Our target is a PilZ domain-containing protein from Hyphomicrobiales, possibly just one domain of it: MARVKPPQERRREERQRTRLRSGKIVNLDGRFVVECQFIDIAPHGAKIRVREALYMPERFWLFDDHYARALLARLAWRKGREFGVEFIIDPTVIPLDEERLAHLAGKYYSL

Our starting binder is a nanobody, numbered sequentially along its chain: QVQLAETGGGLVQPGGARTLSCAASESILSLVLMGWYRQAPGKPRELVAEINIGGKITYGDSLKGRFTISRDNAANTVNLQMNNLAPEDTALYYCNALLQYGIIITEYWGQGTQVTVSS

The structures and outcomes here are computed rather than measured, so experiments might tell a different story.

We begin with Ile103 to Glu, in the binder's CDR3. The isoleucine lies against the target's Trp61 and Leu96, and its backbone hydrogen-bonds to Trp61. This variant is predicted to engage the target less tightly than the starting sequence, which remains our working design. The model cannot place it reliably, perhaps because a carboxylate is costly to bury among nonpolar side chains.

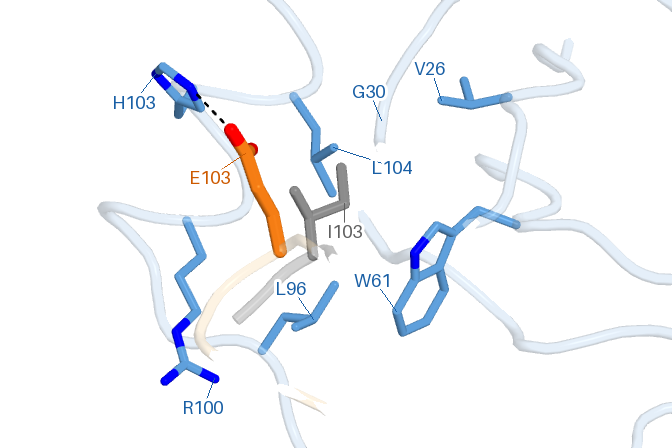
Ile103 to Glu near the target's Trp61 and Leu96, with the old side chain gray, the new one orange and target residues blue. Each close-up shows one of several predicted models, with close polar atoms joined by dashes; the text goes by what most predictions agree on, which may be fewer bonds.

Next come two edits together, Ile53 to Thr in CDR2 and Leu98 to Lys in CDR3. Ile53 touches the target's Ile94, and Leu98 rests against its Arg59. Predicted binding worsens sharply, and no dependable pose emerges. Threonine offers less nonpolar surface, and lysine would bring a positive charge up to an arginine, but we cannot separate the two.

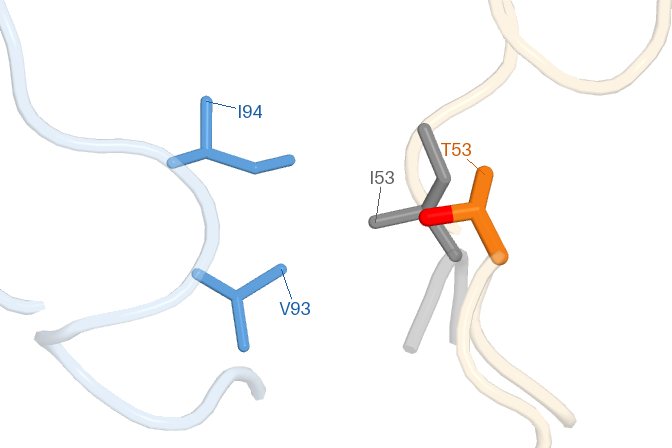
Ile53 to Thr, overlaid on the earlier pose beside the target's Val93 and Ile94.

Now take Asn52 to Thr, in CDR2, where the asparagine hydrogen-bonds to the backbone of the target's Ile88. After this edit the binder is predicted to bind more tightly, and it becomes the working design. Threonine gives up that bond and nestles against the target's Ile88 and Ile89, while the binder's Glu107 gains contact with the target's Leu28. A compact side chain with a methyl group seems to suit this nonpolar stretch of strand.

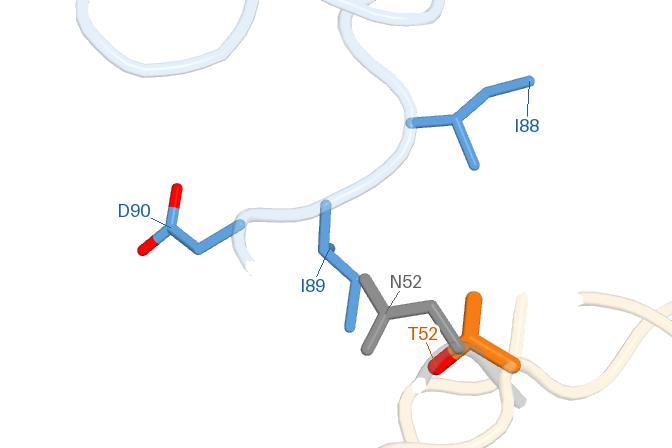
Asn52 to Thr, with the target's Ile88, Ile89 and Asp90.

Back in CDR3, we have Gln100 to Leu. The glutamine leans on the target's Trp61. The result is a tighter predicted binder, so we carry this edit forward. Leucine keeps the tryptophan contact, and is plausibly a better partner for that ring than a polar amide. Elsewhere, the binder's Val32 touches the target's Ile94, Ile103 trades its packing against Trp61 for the target's His103, and Glu107 lets go of Leu28.

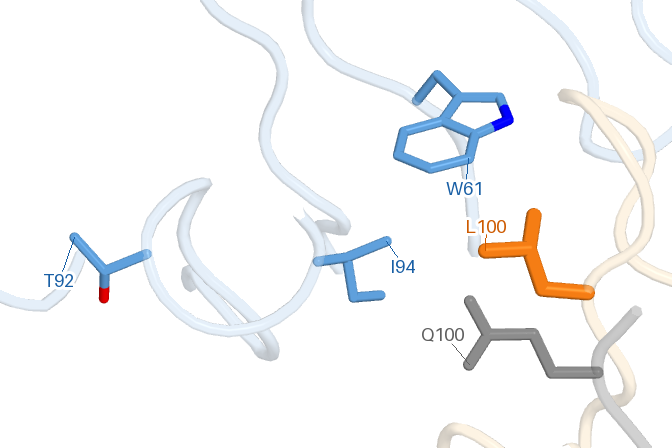
Gln100 to Leu, with the target's Trp61, Thr92 and Ile94.

Consider Ile105 to Arg. This CDR3 isoleucine forms a backbone-to-backbone hydrogen bond with the target's Leu28 and sits among Leu28, Trp61 and Leu72. The variant is expected to hold on far more loosely than the working design. Its placement is uncertain, but a long, charged side chain is probably a poor match for such a greasy site.

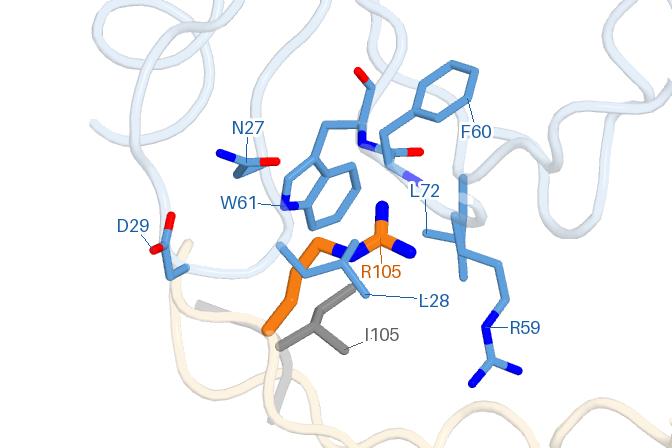
Ile105 to Arg, overlaid on the earlier pose among the target's Leu28, Arg59, Trp61 and Leu72.

We now pair Leu98 to His with Ile103 to Ser. Leu98 contacts the target's Arg59, while Ile103 by now touches the target's Gly30, Arg100, His103 and Leu104 and retains its backbone bond to Trp61. The computed effect on affinity is strongly detrimental, with no trustworthy pose. Serine would leave much of the isoleucine's space empty, and histidine changes both shape and polarity, so either could be responsible.

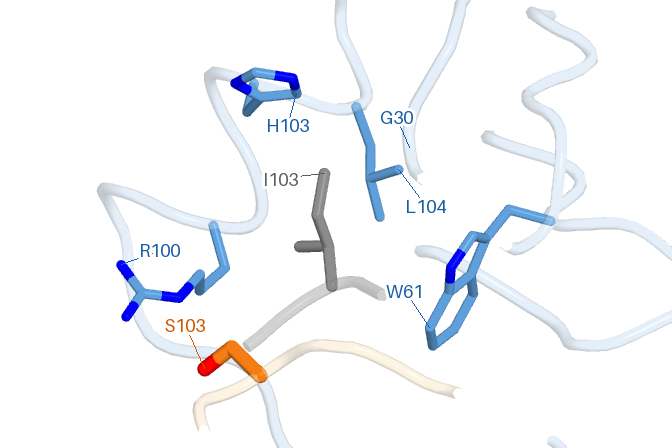
Ile103 to Ser, overlaid on the earlier pose near the target's Trp61, Arg100, His103 and Leu104.

What about Tyr101 to His? This CDR3 tyrosine has no consistent contact with the target. The variant is predicted to engage about as tightly as the working design, which we keep. Histidine finds no steady partner either, which probably explains the indifference.

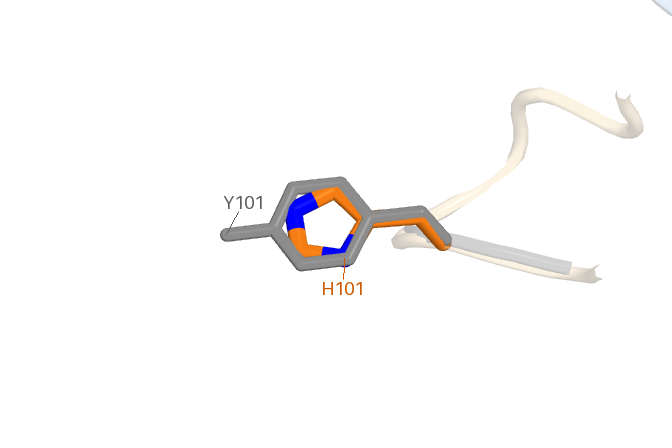
Tyr101 to His, with no target residue close enough to draw.

The next variant combines Thr52 to Tyr with Leu98 to Gln. At this point Thr52 touches the target's Ile89, and Leu98 its Arg59. Modelled binding worsens greatly, and the complex cannot be positioned with confidence. Tyrosine may be too bulky for the threonine's spot, or glutamine may be a poor stand-in for leucine; the pair doesn't tell us which.

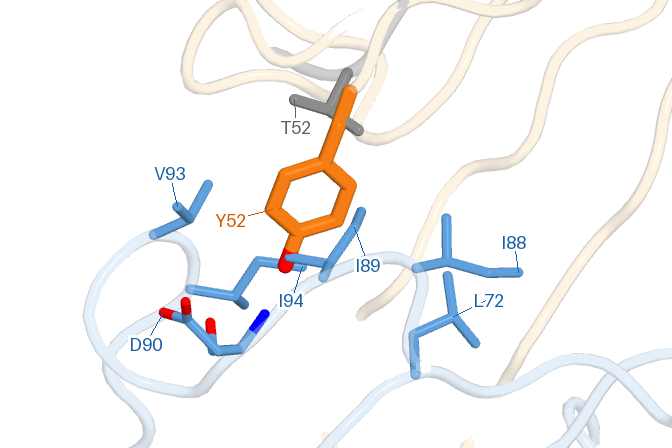
Thr52 to Tyr, overlaid on the earlier pose near the target's Ile88, Ile89 and Ile94.

Here is Ile103 to Gln, on its own. Recall that the isoleucine reaches the target's Gly30 and the helical residues Arg100, His103 and Leu104, with a backbone bond to Trp61. After the edit, the binder is expected to bind much more loosely. Glutamine turns instead to the target's Asp97, touching it and hydrogen-bonding to its backbone. The binder's Leu100 also loses the target's Trp61, and Ile104 loses Asp29. One new hydrogen bond apparently cannot replace the packing that seats this loop.

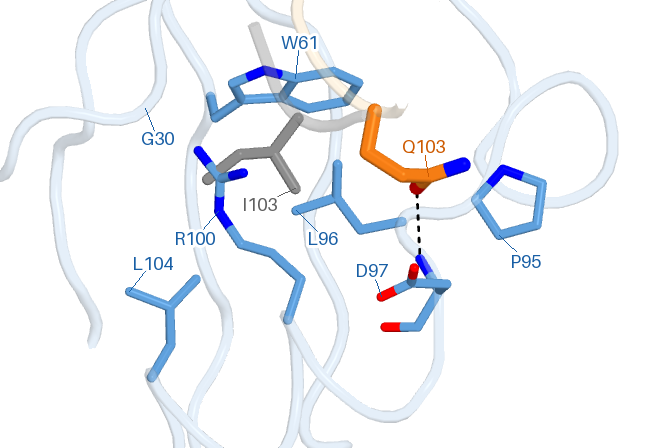
Ile103 to Gln, with the target's Trp61, Asp97, Arg100 and Leu104.

We turn to Ile105 to Asp, replacing the residue that meets the target's Leu28, Trp61 and Leu72. This gives a far looser predicted binder than the working design, without a reliable pose. Since both charges fare badly here, the likely problem is putting charge in place of a hydrophobic side chain, whatever its sign.

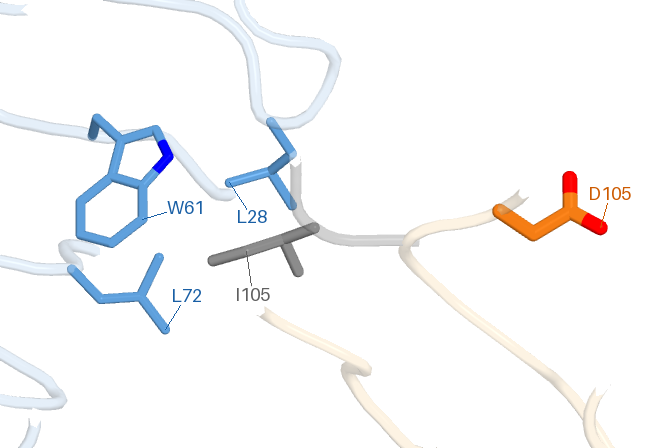
Ile105 to Asp, overlaid on the earlier pose beside the target's Leu28, Trp61 and Leu72.

Now we combine Lys56 to Tyr with Ile103 to Met. Lys56, in CDR2, hydrogen-bonds to the backbone of the target's Phe87, and Ile103 sits between the target's Gly30 and the helix bearing Arg100. The variant is expected to hold on much more loosely, and the model settles on no arrangement. Methionine is nonpolar, so shape may matter at 103 too, but losing the lysine's bond could equally explain the result.

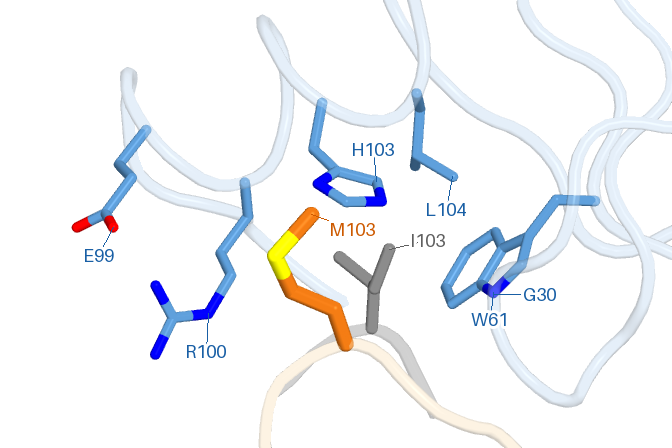
Ile103 to Met, overlaid on the earlier pose near the target's Gly30, Trp61, Arg100 and Leu104.

Take Leu100 to Tyr, where the leucine lies against the target's Trp61. The predicted effect on affinity is severely detrimental. We have no firm pose to inspect, but since glutamine is accommodated and leucine preferred, a large, rigid ring may simply not fit.

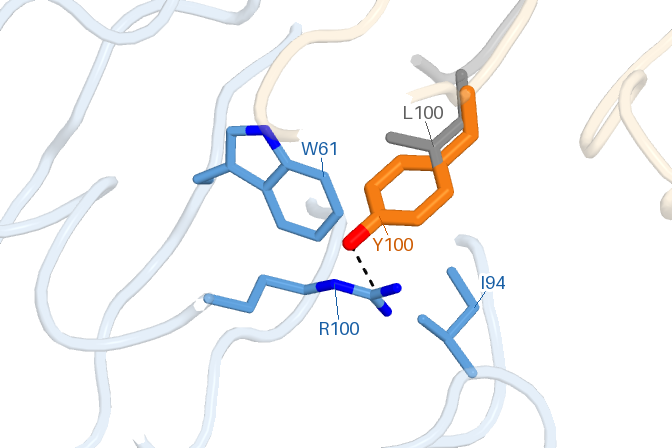
Leu100 to Tyr, with the target's Trp61, Ile94 and Arg100.

Moving to CDR1, we make Leu31 to Phe together with Val32 to Ile. Leu31 has no steady partner, while Val32 touches the target's Ile89 and Ile94. This variant is predicted to engage more tightly, and becomes the working design. Phe31 makes no consistent contact, and Ile32 keeps both of the valine's partners. The binder's Glu107 regains the target's Leu28, while Ile105 loses Leu72. An extra carbon at 32 may fill the space better, though neither edit is tested alone.

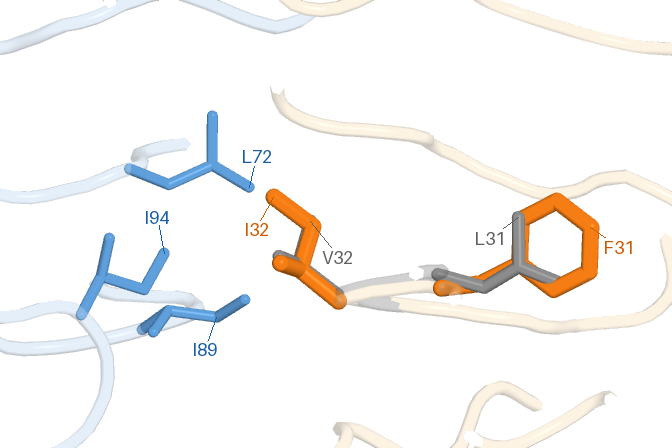
Val32 to Ile and Leu31 to Phe, with the target's Leu72, Ile89 and Ile94.

Then there is Gly54 to Glu, in CDR2, where the glycine only grazes the target's Val93. Predicted binding holds about level, and we leave the working design as it is. Glutamate does rest against Val93, and the binder's Lys56 gains a hydrogen bond to the backbone of the target's Ile88. Evidently, added contacts need not bring a computed gain.

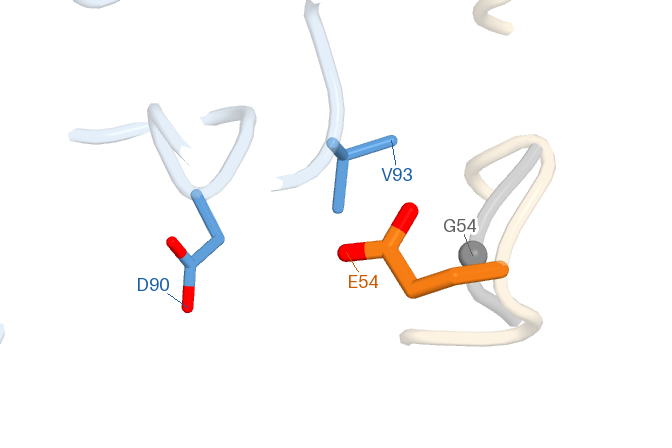
Gly54 to Glu, with the target's Asp90 and Val93.

Let's look at Leu98 to Ile, exchanging the residue against the target's Arg59 for its isomer. After this edit the binder is predicted to bind far more loosely. The pose shifts, and Ile98 meets the target's Leu72 instead. The binder's Tyr37 now leans on Arg59, and the backbone of Gly102 bonds to the target's Arg100. But Leu100 loses Trp61, and Ile103 loses both its backbone bond to Trp61 and its contact with Leu104. Branching nearer the backbone may unseat CDR3, which suggests that this position needs leucine's shape as well as its hydrophobicity.

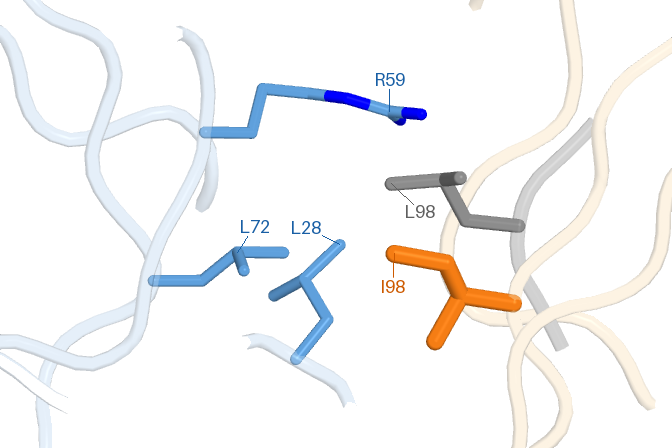
Leu98 to Ile, with the target's Leu28, Arg59 and Leu72.

We come to Gly102 to Arg, at a CDR3 glycine that just brushes the target's Leu96 and Arg100. The result is a looser predicted binder than the working design. Arginine brushes the same residues, so the contacts don't explain the loss. The loop may need glycine's flexibility, or the new charge may be unwelcome near the target's Arg100.

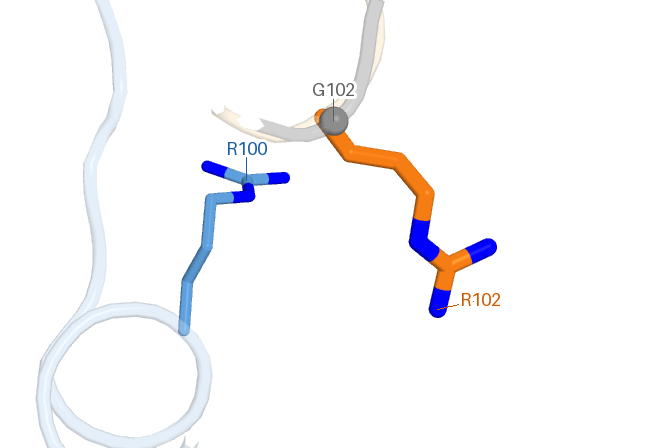
Gly102 to Arg, beside the target's Arg100.

The best design overall carries Leu31 to Phe, Val32 to Ile, Asn52 to Thr and Gln100 to Leu. It has a confidently modelled interface and is predicted to bind far better than the start. Here is its sequence: QVQLAETGGGLVQPGGARTLSCAASESILSFILMGWYRQAPGKPRELVAEITIGGKITYGDSLKGRFTISRDNAANTVNLQMNNLAPEDTALYYCNALLLYGIIITEYWGQGTQVTVSS

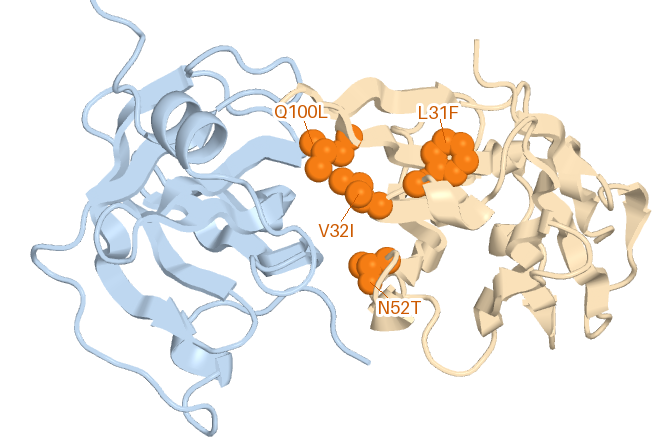
The final complex, with the target pale blue, the binder pale orange and side chains that differ from the start as orange spheres.

So what does this target want? The predictions favor closely fitted aliphatic side chains in CDR3: Leu98 against the target's Arg59, Leu100 against Trp61 and Ile94, Ile103 against Arg100 and Leu104, and Ile105 against Leu28 and Trp61. Those two isoleucines also supply backbone hydrogen bonds, to Trp61 and Leu28 respectively. Along the target's Ile88, Ile89 and Ile94, the favored design offers the binder's Ile32, Leu33 and a compact Thr52.

Polar contacts complete the modelled interface. The binder's Tyr37, Asn96 and Glu107 hold the target's Arg59, Glu50 forms a salt bridge with Arg74, and Lys56 bonds to the backbone of Phe87, although none of these is tested by itself. Binder positions 54 and 101 tolerate the edits tried. The predictions argue against charge at 105, glutamate or glutamine at 103, tyrosine at 100, arginine at 102, and even the modest step from leucine to isoleucine at 98.